# Nanobody variants against an AtuA-like ferredoxin-fold domain-containing protein

Target sequence: MSDVLLCDYAHARAGDKGNILSVAVFAYDPEHYAWLARELTVERVAGCLAHRRIGTVRRFELPNLSGLNFVVENALEGGVNASPGIDRHGKSLSYALLDLRLPAPS

Starting nanobody (both chains numbered sequentially): QVQLQESGGGLVQAGGSLRLSCAASGSTFNVYLMGWYRQAPGKEREQVAGILIFGFPFYADSVKGRFTISRDNDTVYLQMNSLKPEDTAVYYCAADQGTAYGGGEPIDYWGQGTQVTVSS

The predicted pose of the binder on its target:
């Protein structure tokens, strides 16, 4: 089973509030929502961020929008000692998620 | 634990407006998503609108343009305009703490519901 890039199947919208980042991911095709929800787990997203010393990652399902919203707590606290200018608004998180390779939808 | 208390339901004529409120209390600091569901007799409960603590309101297609959800901390409001008889249902407030990294089951909290009746 070959992997696919998330960016070929979904788009993302990032935001932040204090030290909390929010990234919403929406499938282009509603028929792929079930696949998206199955594959883009909190564990996979947390693994994508393991190098940042983040707090809790939470996932919210938005089935009416064919989307998932991730909230990353304490996302900016680790950034003080890293590359703070690059990751200021969570923009690189949305790009990192969209570059994920996932098992192809069935 | 989170407790939800709804208000604002009632009887209104078609074309009218109602404003629902839902106040959350208790251990609310991780309540990132609040919203409204409705259930008409003989039908499945359906999501009407939701809003994350960061904004990002979303709506069912059947109410888009007529309903507006807003949130002030732990209180969520649903402004319902241009009401139709098909909007008649019990409306439930819900709060969702999401799925956290490392596993635990999602925790959903529900209000007791408030009746909205739209007469023609």
């Amino acid at each position: 089973m070959s992997d696919v890039l998330l960016c070929d199947y979904a788009h993302a919208r990032a935001g932040d509030k204090g030290n909390i980042l929010s990234v919403a991911v929406f499938a282009y095709d509603p028929e792929h929502y079930a696949w998206l929800a199955r594959e883009l787990t909190v564990e996979r997203v947390a693994g994508c961020l393991a190098h940042r010393r983040i707090g809790t990652v939470r996932r919210f399902e938005l089935p009416n929008l064919s989307g998932l919203n991730f909230v990353v707590e304490n996302a900016l606290e680790g950034g003080v000692n890293a590359s703070p200018g690059i990751d200021r608004h969570g923009k690189s998180l949305s790009y990192a998620l969209l570059d994920l390779r996932l098992p192809a939808p069935s | 634990q989170v407790q939800l208390q709804e208000s604002g339901g009632g009887l209104v004529q078609a074309g009218g407006s109602l404003r629902l409120s839902c106040a959350a209390s208790g251990s609310t600091f991780n309540v990132y998503l609040m919203g409204w569901y409705r259930q008409a007799p003989g039908k499945e409960r359906e999501q009407v609108a939701g809003i994350l603590i960061f904004g990002f309101p979303f709506y069912a297609d059947s109410v888009k343009g007529r309903f507006t959800i807003s949130r002030d901390n732990d209180t969520v409001y649903l402004q319902m305009n241009s009401l139709k008889p098909e909007d008649t249902a019990v409306y439930y407030c819900a709060a969702d703490q999401g799925t956290a990294y490392g596993g635990g089951e999602p925790i959903d909290y529900w209000g007791q519901g408030t009746q909205v009746t739209v007469s023609s």

All structures and binding outcomes here came from computational prediction of the interface, and none was measured.

## CDR1 and CDR2 against the target's strands

F29I+Y32P+L33I+G102P was expected to reduce affinity. The binder's Tyr32 had lain against target Arg58, Phe60 and Val71 and hydrogen-bonded to Glu73, with binder Leu33 also touching Phe60. Proline lacks both the aromatic ring and the hydroxyl, a possible cost, but the mutant could not be placed reliably and no single edit could be blamed.

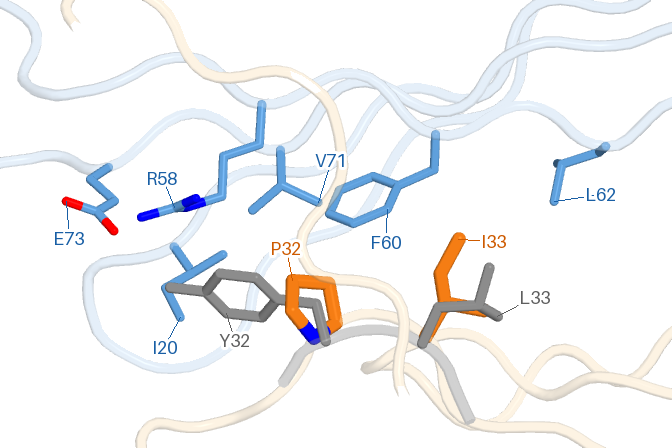
Y32P and L33I near target Arg58, Phe60 and Glu73, with old side chains gray, new ones orange and target residues blue. Each close-up shows one of several predicted models, with close polar atoms joined by dashes; only those that persist from model to model count as bonds in the text.

L52N+G103K also lowered the expected affinity. The binder's Leu52 had rested against target Phe60 and Asn69, whereas its Gly103 had no steady partner. No dependable complex emerged; a polar amide may be a poor substitute for leucine beside an aromatic ring.

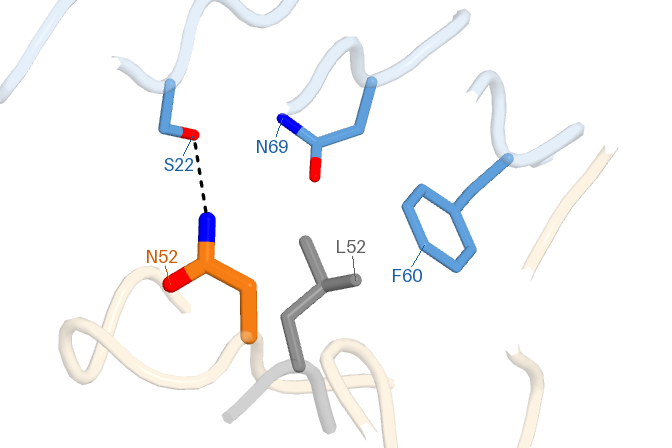
L52N beside target Ser22, Phe60 and Asn69.

For Y32R+F54L+T99S+Y101N, the prediction was again reduced affinity. All four binder positions had touched the target, including Phe54 at target Lys17, Ile20, Ser22 and Val71. Removing three aromatic rings probably sacrificed buried surface, although the binding geometry was too uncertain to confirm this. The starting nanobody remained the working design.

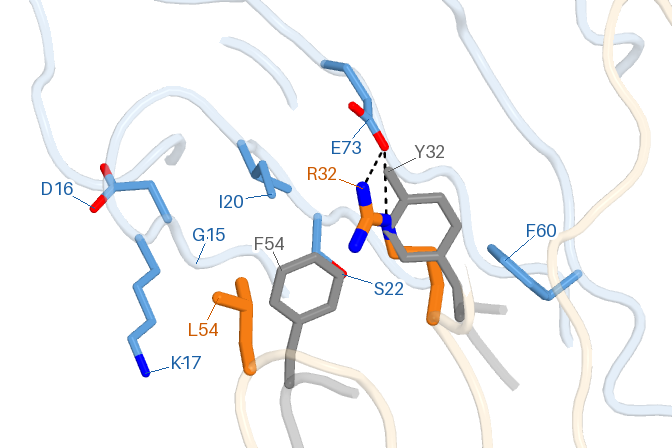
F54L and Y32R with target Lys17, Ile20, Ser22, Phe60 and Glu73.

## The Arg58 strand and the neighboring helix

N30G+A100T+Y101Q+G102R was expected to enhance affinity and became the working design. The binder's Thr100 reached target Thr56 as well as Arg58, which alanine had already touched, and threonine's branched side chain generally suits an extended backbone. Binder Gln101 met target Val42 in place of tyrosine's contacts with Glu43, Ala46 and the Val57 backbone. The new Gly30 and Arg102 only grazed the target, while binder Tyr32 gained target Ile20. Credit could not be divided among the edits.

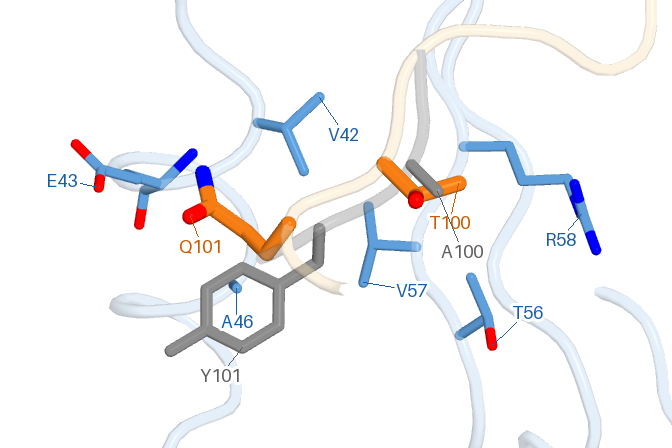
Y101Q and A100T near target Val42, Glu43, Ala46, Thr56 and Arg58.

F29S enhanced the expected affinity further and was carried forward. The binder's Phe29 had leaned on target Glu73, whereas serine merely brushed Arg58, and binder Phe54 lost target Val71. These contacts did not explain the gain, though a small polar residue may suit this charged edge better than a phenyl ring.

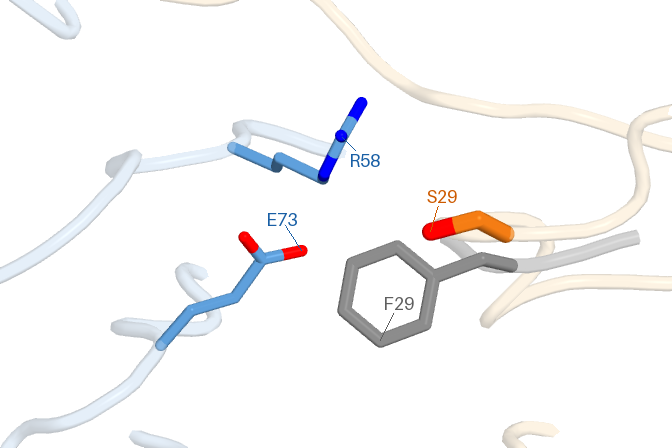
F29S beside target Arg58 and Glu73.

Restoring tyrosine with Q101Y was expected to reduce affinity. In the working design, binder Gln101 now lay along target Thr56 and Val57 and hydrogen-bonded to the Val57 backbone. Tyrosine instead faced the target's helix at Val42 and Ala46, and binder Phe54 regained target Val71. In this background the exchange apparently did not repay the lost bond, and glutamine stayed.

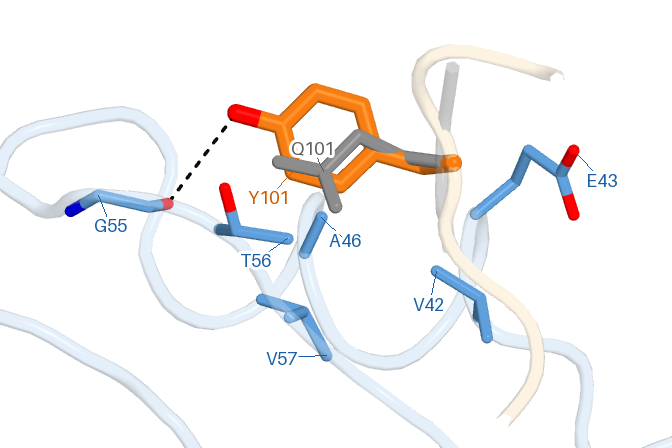
Q101Y among target Val42, Ala46, Thr56 and Val57.

## CDR1 and CDR3 around target Arg58 to Phe60

A large reduction in affinity was expected from G30Y+Y32T+L33M+Q101K, for which no reliable complex was obtained. The binder's Tyr32 had spanned target Ile20, Arg58, Phe60, Val71 and Glu73, a reach that threonine could hardly match. The new binder Tyr30 and Lys101 may also have brought unwelcome bulk and positive charge near target Arg58.

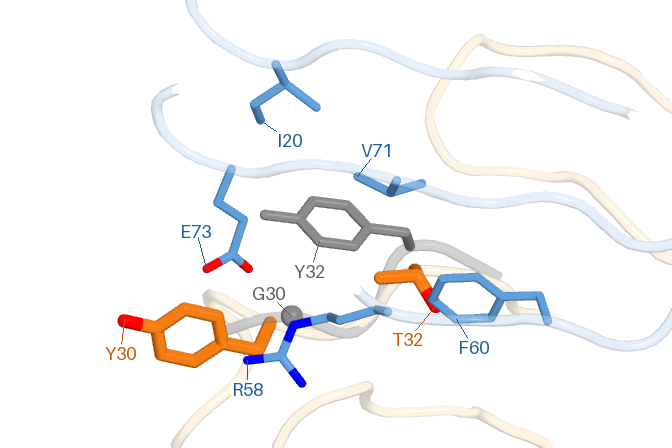
Y32T and G30Y laid onto the earlier design's pose, near target Ile20, Arg58, Phe60, Val71 and Glu73.

T99L alone was expected to reduce affinity sharply. The binder's Thr99 had formed a main-chain hydrogen bond with target Arg59, and the leucine mutant had no well-defined placement. Leucine has the same backbone groups, so threonine's compact, β-branched side chain probably helped the loop lie along the target strand.

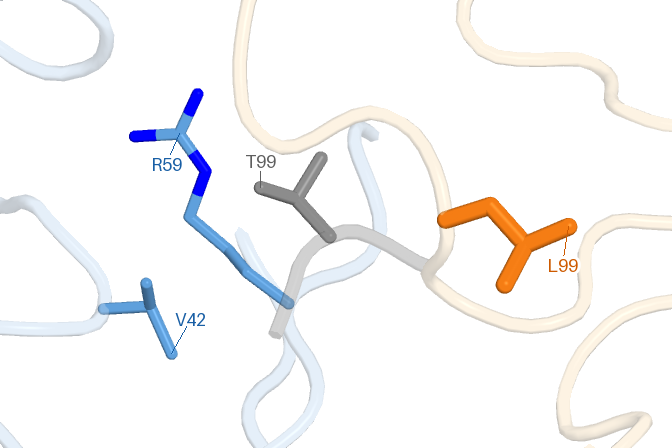
T99L laid onto the earlier design's pose, beside target Val42 and Arg59.

With G30S+L33I+Q97S+R102P, expected affinity fell steeply and the complex became uncertain. Binder Leu33 had contacted target Phe60, and binder Gln97 had made a backbone hydrogen bond to target Arg58. The other two positions had touched only lightly. Altered branching beside Phe60 or a proline-stiffened CDR3 could have contributed.

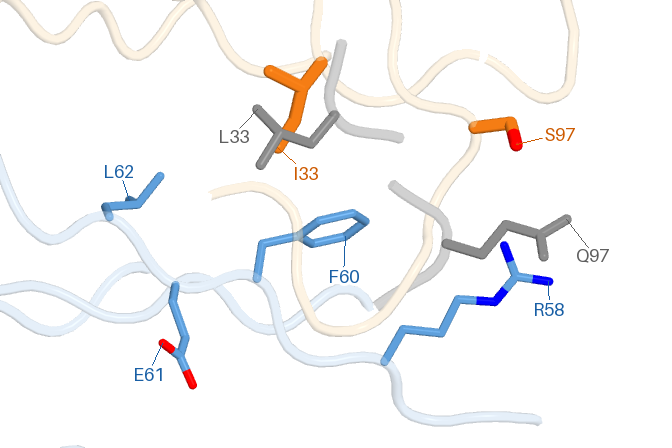
L33I and Q97S near target Arg58, Phe60 and Leu62.

G98A, which added just a methyl group, was expected to reduce affinity greatly. The binder's Gly98 had skimmed target Arg59 and Phe60, between the two CDR3 residues bonded to that strand. The mutant could not be positioned with confidence, suggesting that this spot lacked room for a side chain or needed a backbone conformation favored by glycine.

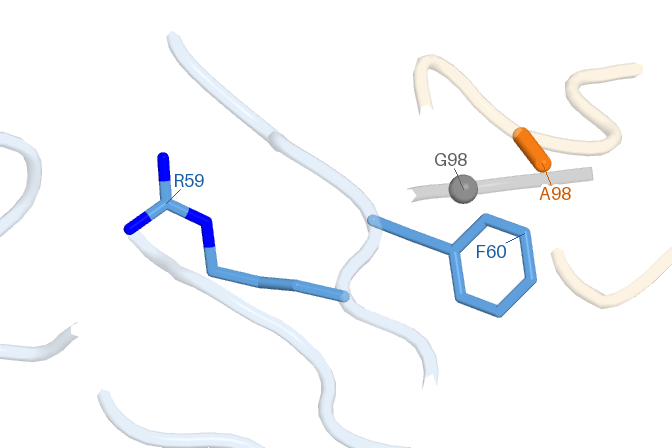
G98A beside target Arg59 and Phe60.

T100R+E105N left the expected affinity essentially unchanged and was not adopted. Binder Arg100 kept threonine's contacts with target Thr56 and Arg58 but placed a positive charge close to the latter. Binder position 105 had no steady contact before or after. Position 100 thus seemed able to accommodate a long side chain.

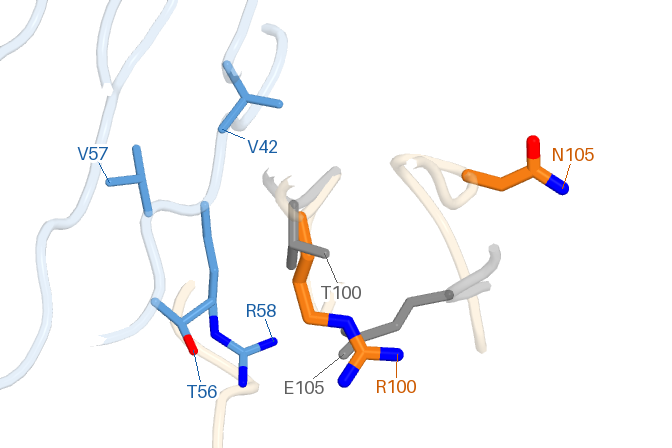
T100R and E105N with target Val42, Thr56, Val57 and Arg58.

L33I+Q97S+T100A+Q101Y was expected to reduce affinity substantially. The original binder residues had engaged target Phe60, Arg58, Thr56 and Val57, so the edits may have loosened the hold along this whole strand. Without a credible model of the complex, their effects could not be separated.

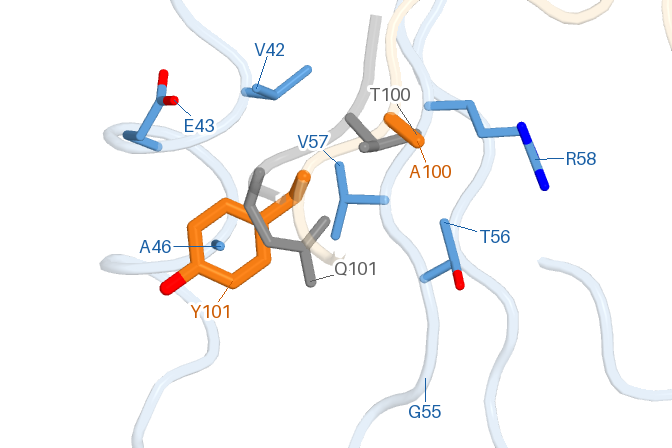
Q101Y and T100A near target Val42, Ala46, Thr56, Val57 and Arg58.

L33M+F58W+T99F+E105Q likewise brought a large drop in expected affinity and no trustworthy placement. The binder's Phe58 had sat against target Leu62 and Leu65, where tryptophan may have been too large. Replacing binder Thr99, bonded to target Arg59, echoed T99L, while Leu33 had also been an interface residue.

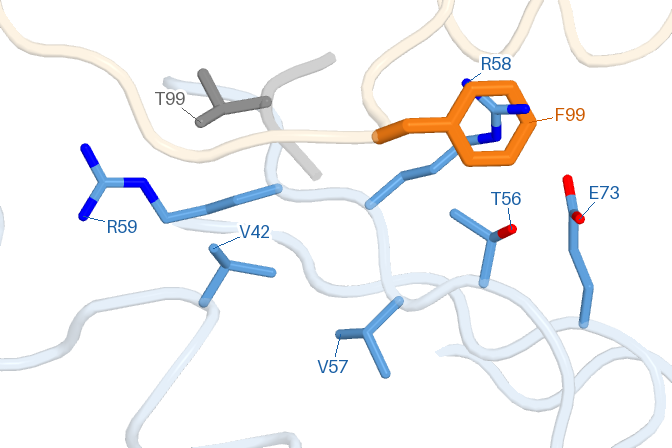
T99F laid onto the earlier design's pose, near target Val42, Arg58 and Arg59.

## CDR2 and the flanking loops

G30W+Y32Q+L52H+T99D was expected to reduce affinity markedly. The binder shifted, bringing its Trp30 against target Ile20, Arg58 and Val71. Its Gln32 hydrogen-bonded to target Ser22 in place of tyrosine's bond to Glu73, and its His52 bonded to target Asn69. However, binder Asp99 lacked the main-chain bond to target Arg59, binder Phe54 slid from target Lys17 and Ile20 toward Arg13, and binder Phe58 lost target Leu62. The new contacts apparently could not replace the original arrangement.

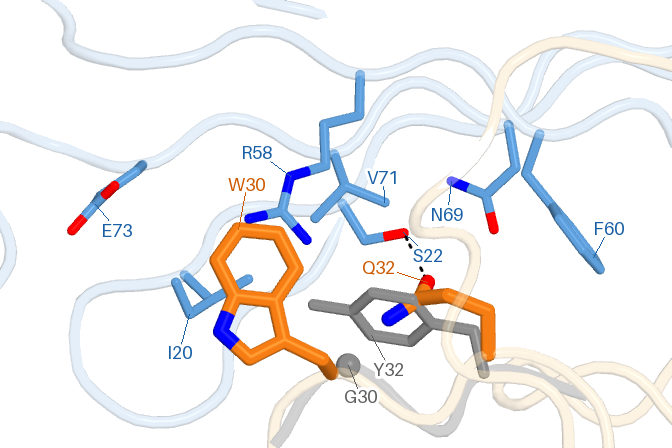
Y32Q and G30W near target Ile20, Ser22, Arg58, Val71 and Glu73, with the old binder laid onto the new pose.

P57T+Q101Y was expected to enhance affinity and became the working design. Binder Tyr101 gave up glutamine's bond to target Val57 and covered the helix at Val42, Glu43 and Ala46. Binder position 57 had no steady contact as either residue, yet in the same loop Leu52 gained target Phe60, Ile53 gained Ile20 and Phe54 gained Gly15. Because Q101Y alone had been unfavorable in the same background, P57T made the difference, perhaps by letting CDR2 settle closer. It was not tested without tyrosine.

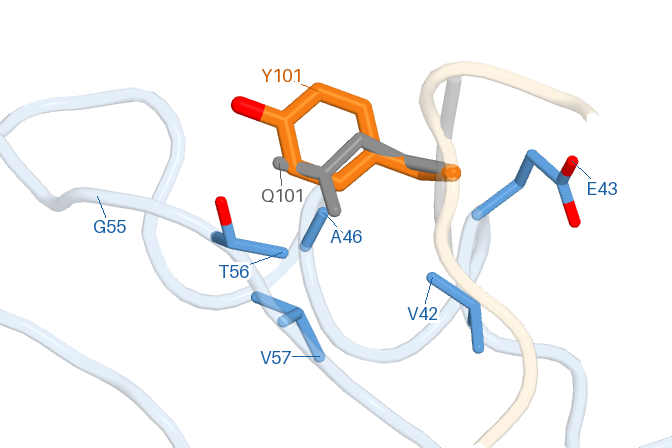
Q101Y beside target Val42, Glu43, Ala46 and Val57.

G30D+Y101R carried a large expected reduction in affinity. Binder Asp30 formed a salt bridge with target Arg58, where glycine had made only glancing contact. Binder Arg101, however, scarcely reached target Val42 and abandoned Glu43 and Ala46, while binder Ile53 and Phe54 lost target Ile20 and Gly15, respectively. The ion pair seemingly did not offset the lost packing.

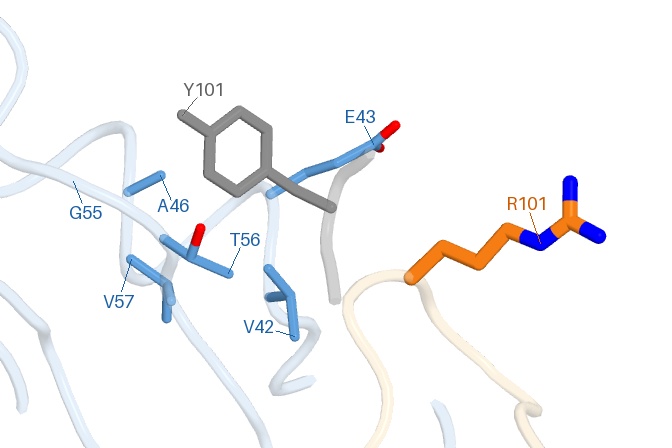
Y101R near target Val42, Glu43 and Ala46.

F54E+F56A+T99Y+T100F was expected to reduce affinity severely, and its binding geometry was unresolved. The binder's Phe54 had covered target Gly15, Asp16, Lys17, Ile20 and Ser22, and its Phe56 had met target Arg13, Phe26 and Leu65. Losing both rings probably left these surfaces uncovered, while new rings at binder positions 99 and 100 may have crowded the target strand.

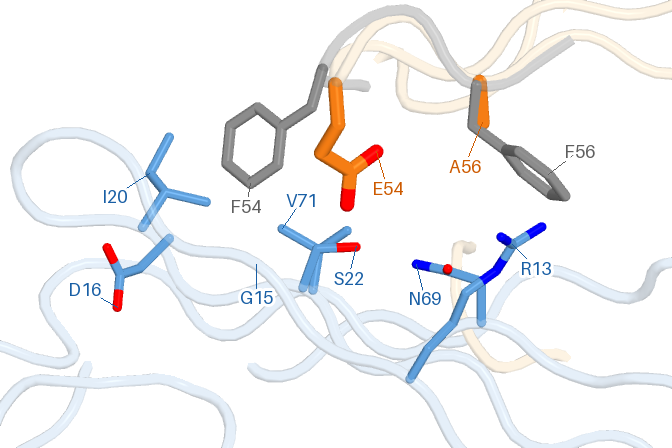
F54E and F56A laid onto the earlier design's pose, near target Arg13, Gly15, Asp16, Ile20 and Ser22.

## The complete interface

The best design carried F29S+N30G+P57T+A100T+G102R, with position 101 returned to tyrosine. Its predicted affinity was far above that of the starting nanobody, although its modelled interface was only moderately confident.

Final sequence: QVQLQESGGGLVQAGGSLRLSCAASGSTSGVYLMGWYRQAPGKEREQVAGILIFGFTFYADSVKGRFTISRDNDTVYLQMNSLKPEDTAVYYCAADQGTTYRGGEPIDYWGQGTQVTVSS

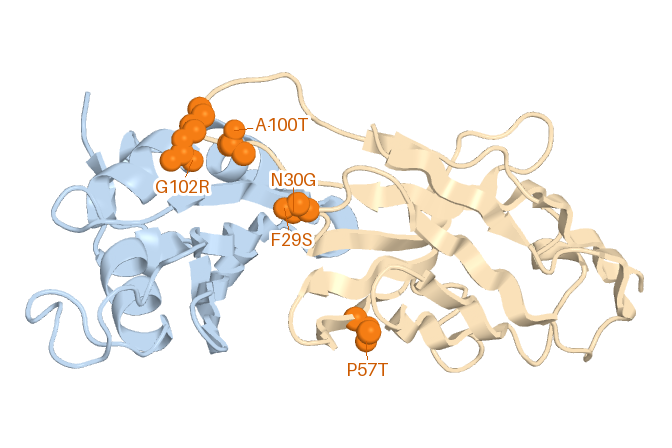
The final complex, with the target pale blue, the binder pale orange and side chains that differ from the start as orange spheres.

The predictions favored a CDR3 bonded through its backbone to target Arg58 and Arg59, by way of binder Gln97 and Thr99. Single edits most clearly supported keeping Gly98 and Thr99. Binder position 100 accepted threonine or arginine, and position 101 suited glutamine against the target strand or, together with Thr57, tyrosine against the helix.

They also favored aromatic and aliphatic cover of the target's strands. Binder Tyr32, Leu33 and Leu52 surrounded target Phe60, with Tyr32 also bonded to Glu73. Binder Ile53 and Phe54 covered target Ile20, and binder Phe56 and Phe58 met target Leu65. Support for these residues came from contacts and combined edits only. Small residues at binder positions 29 and 30 completed the best design.

The changes to avoid, on these predictions, were a side chain at binder position 98, bulk at position 99, and trading aromatic packing or main-chain bonds for new polar contacts.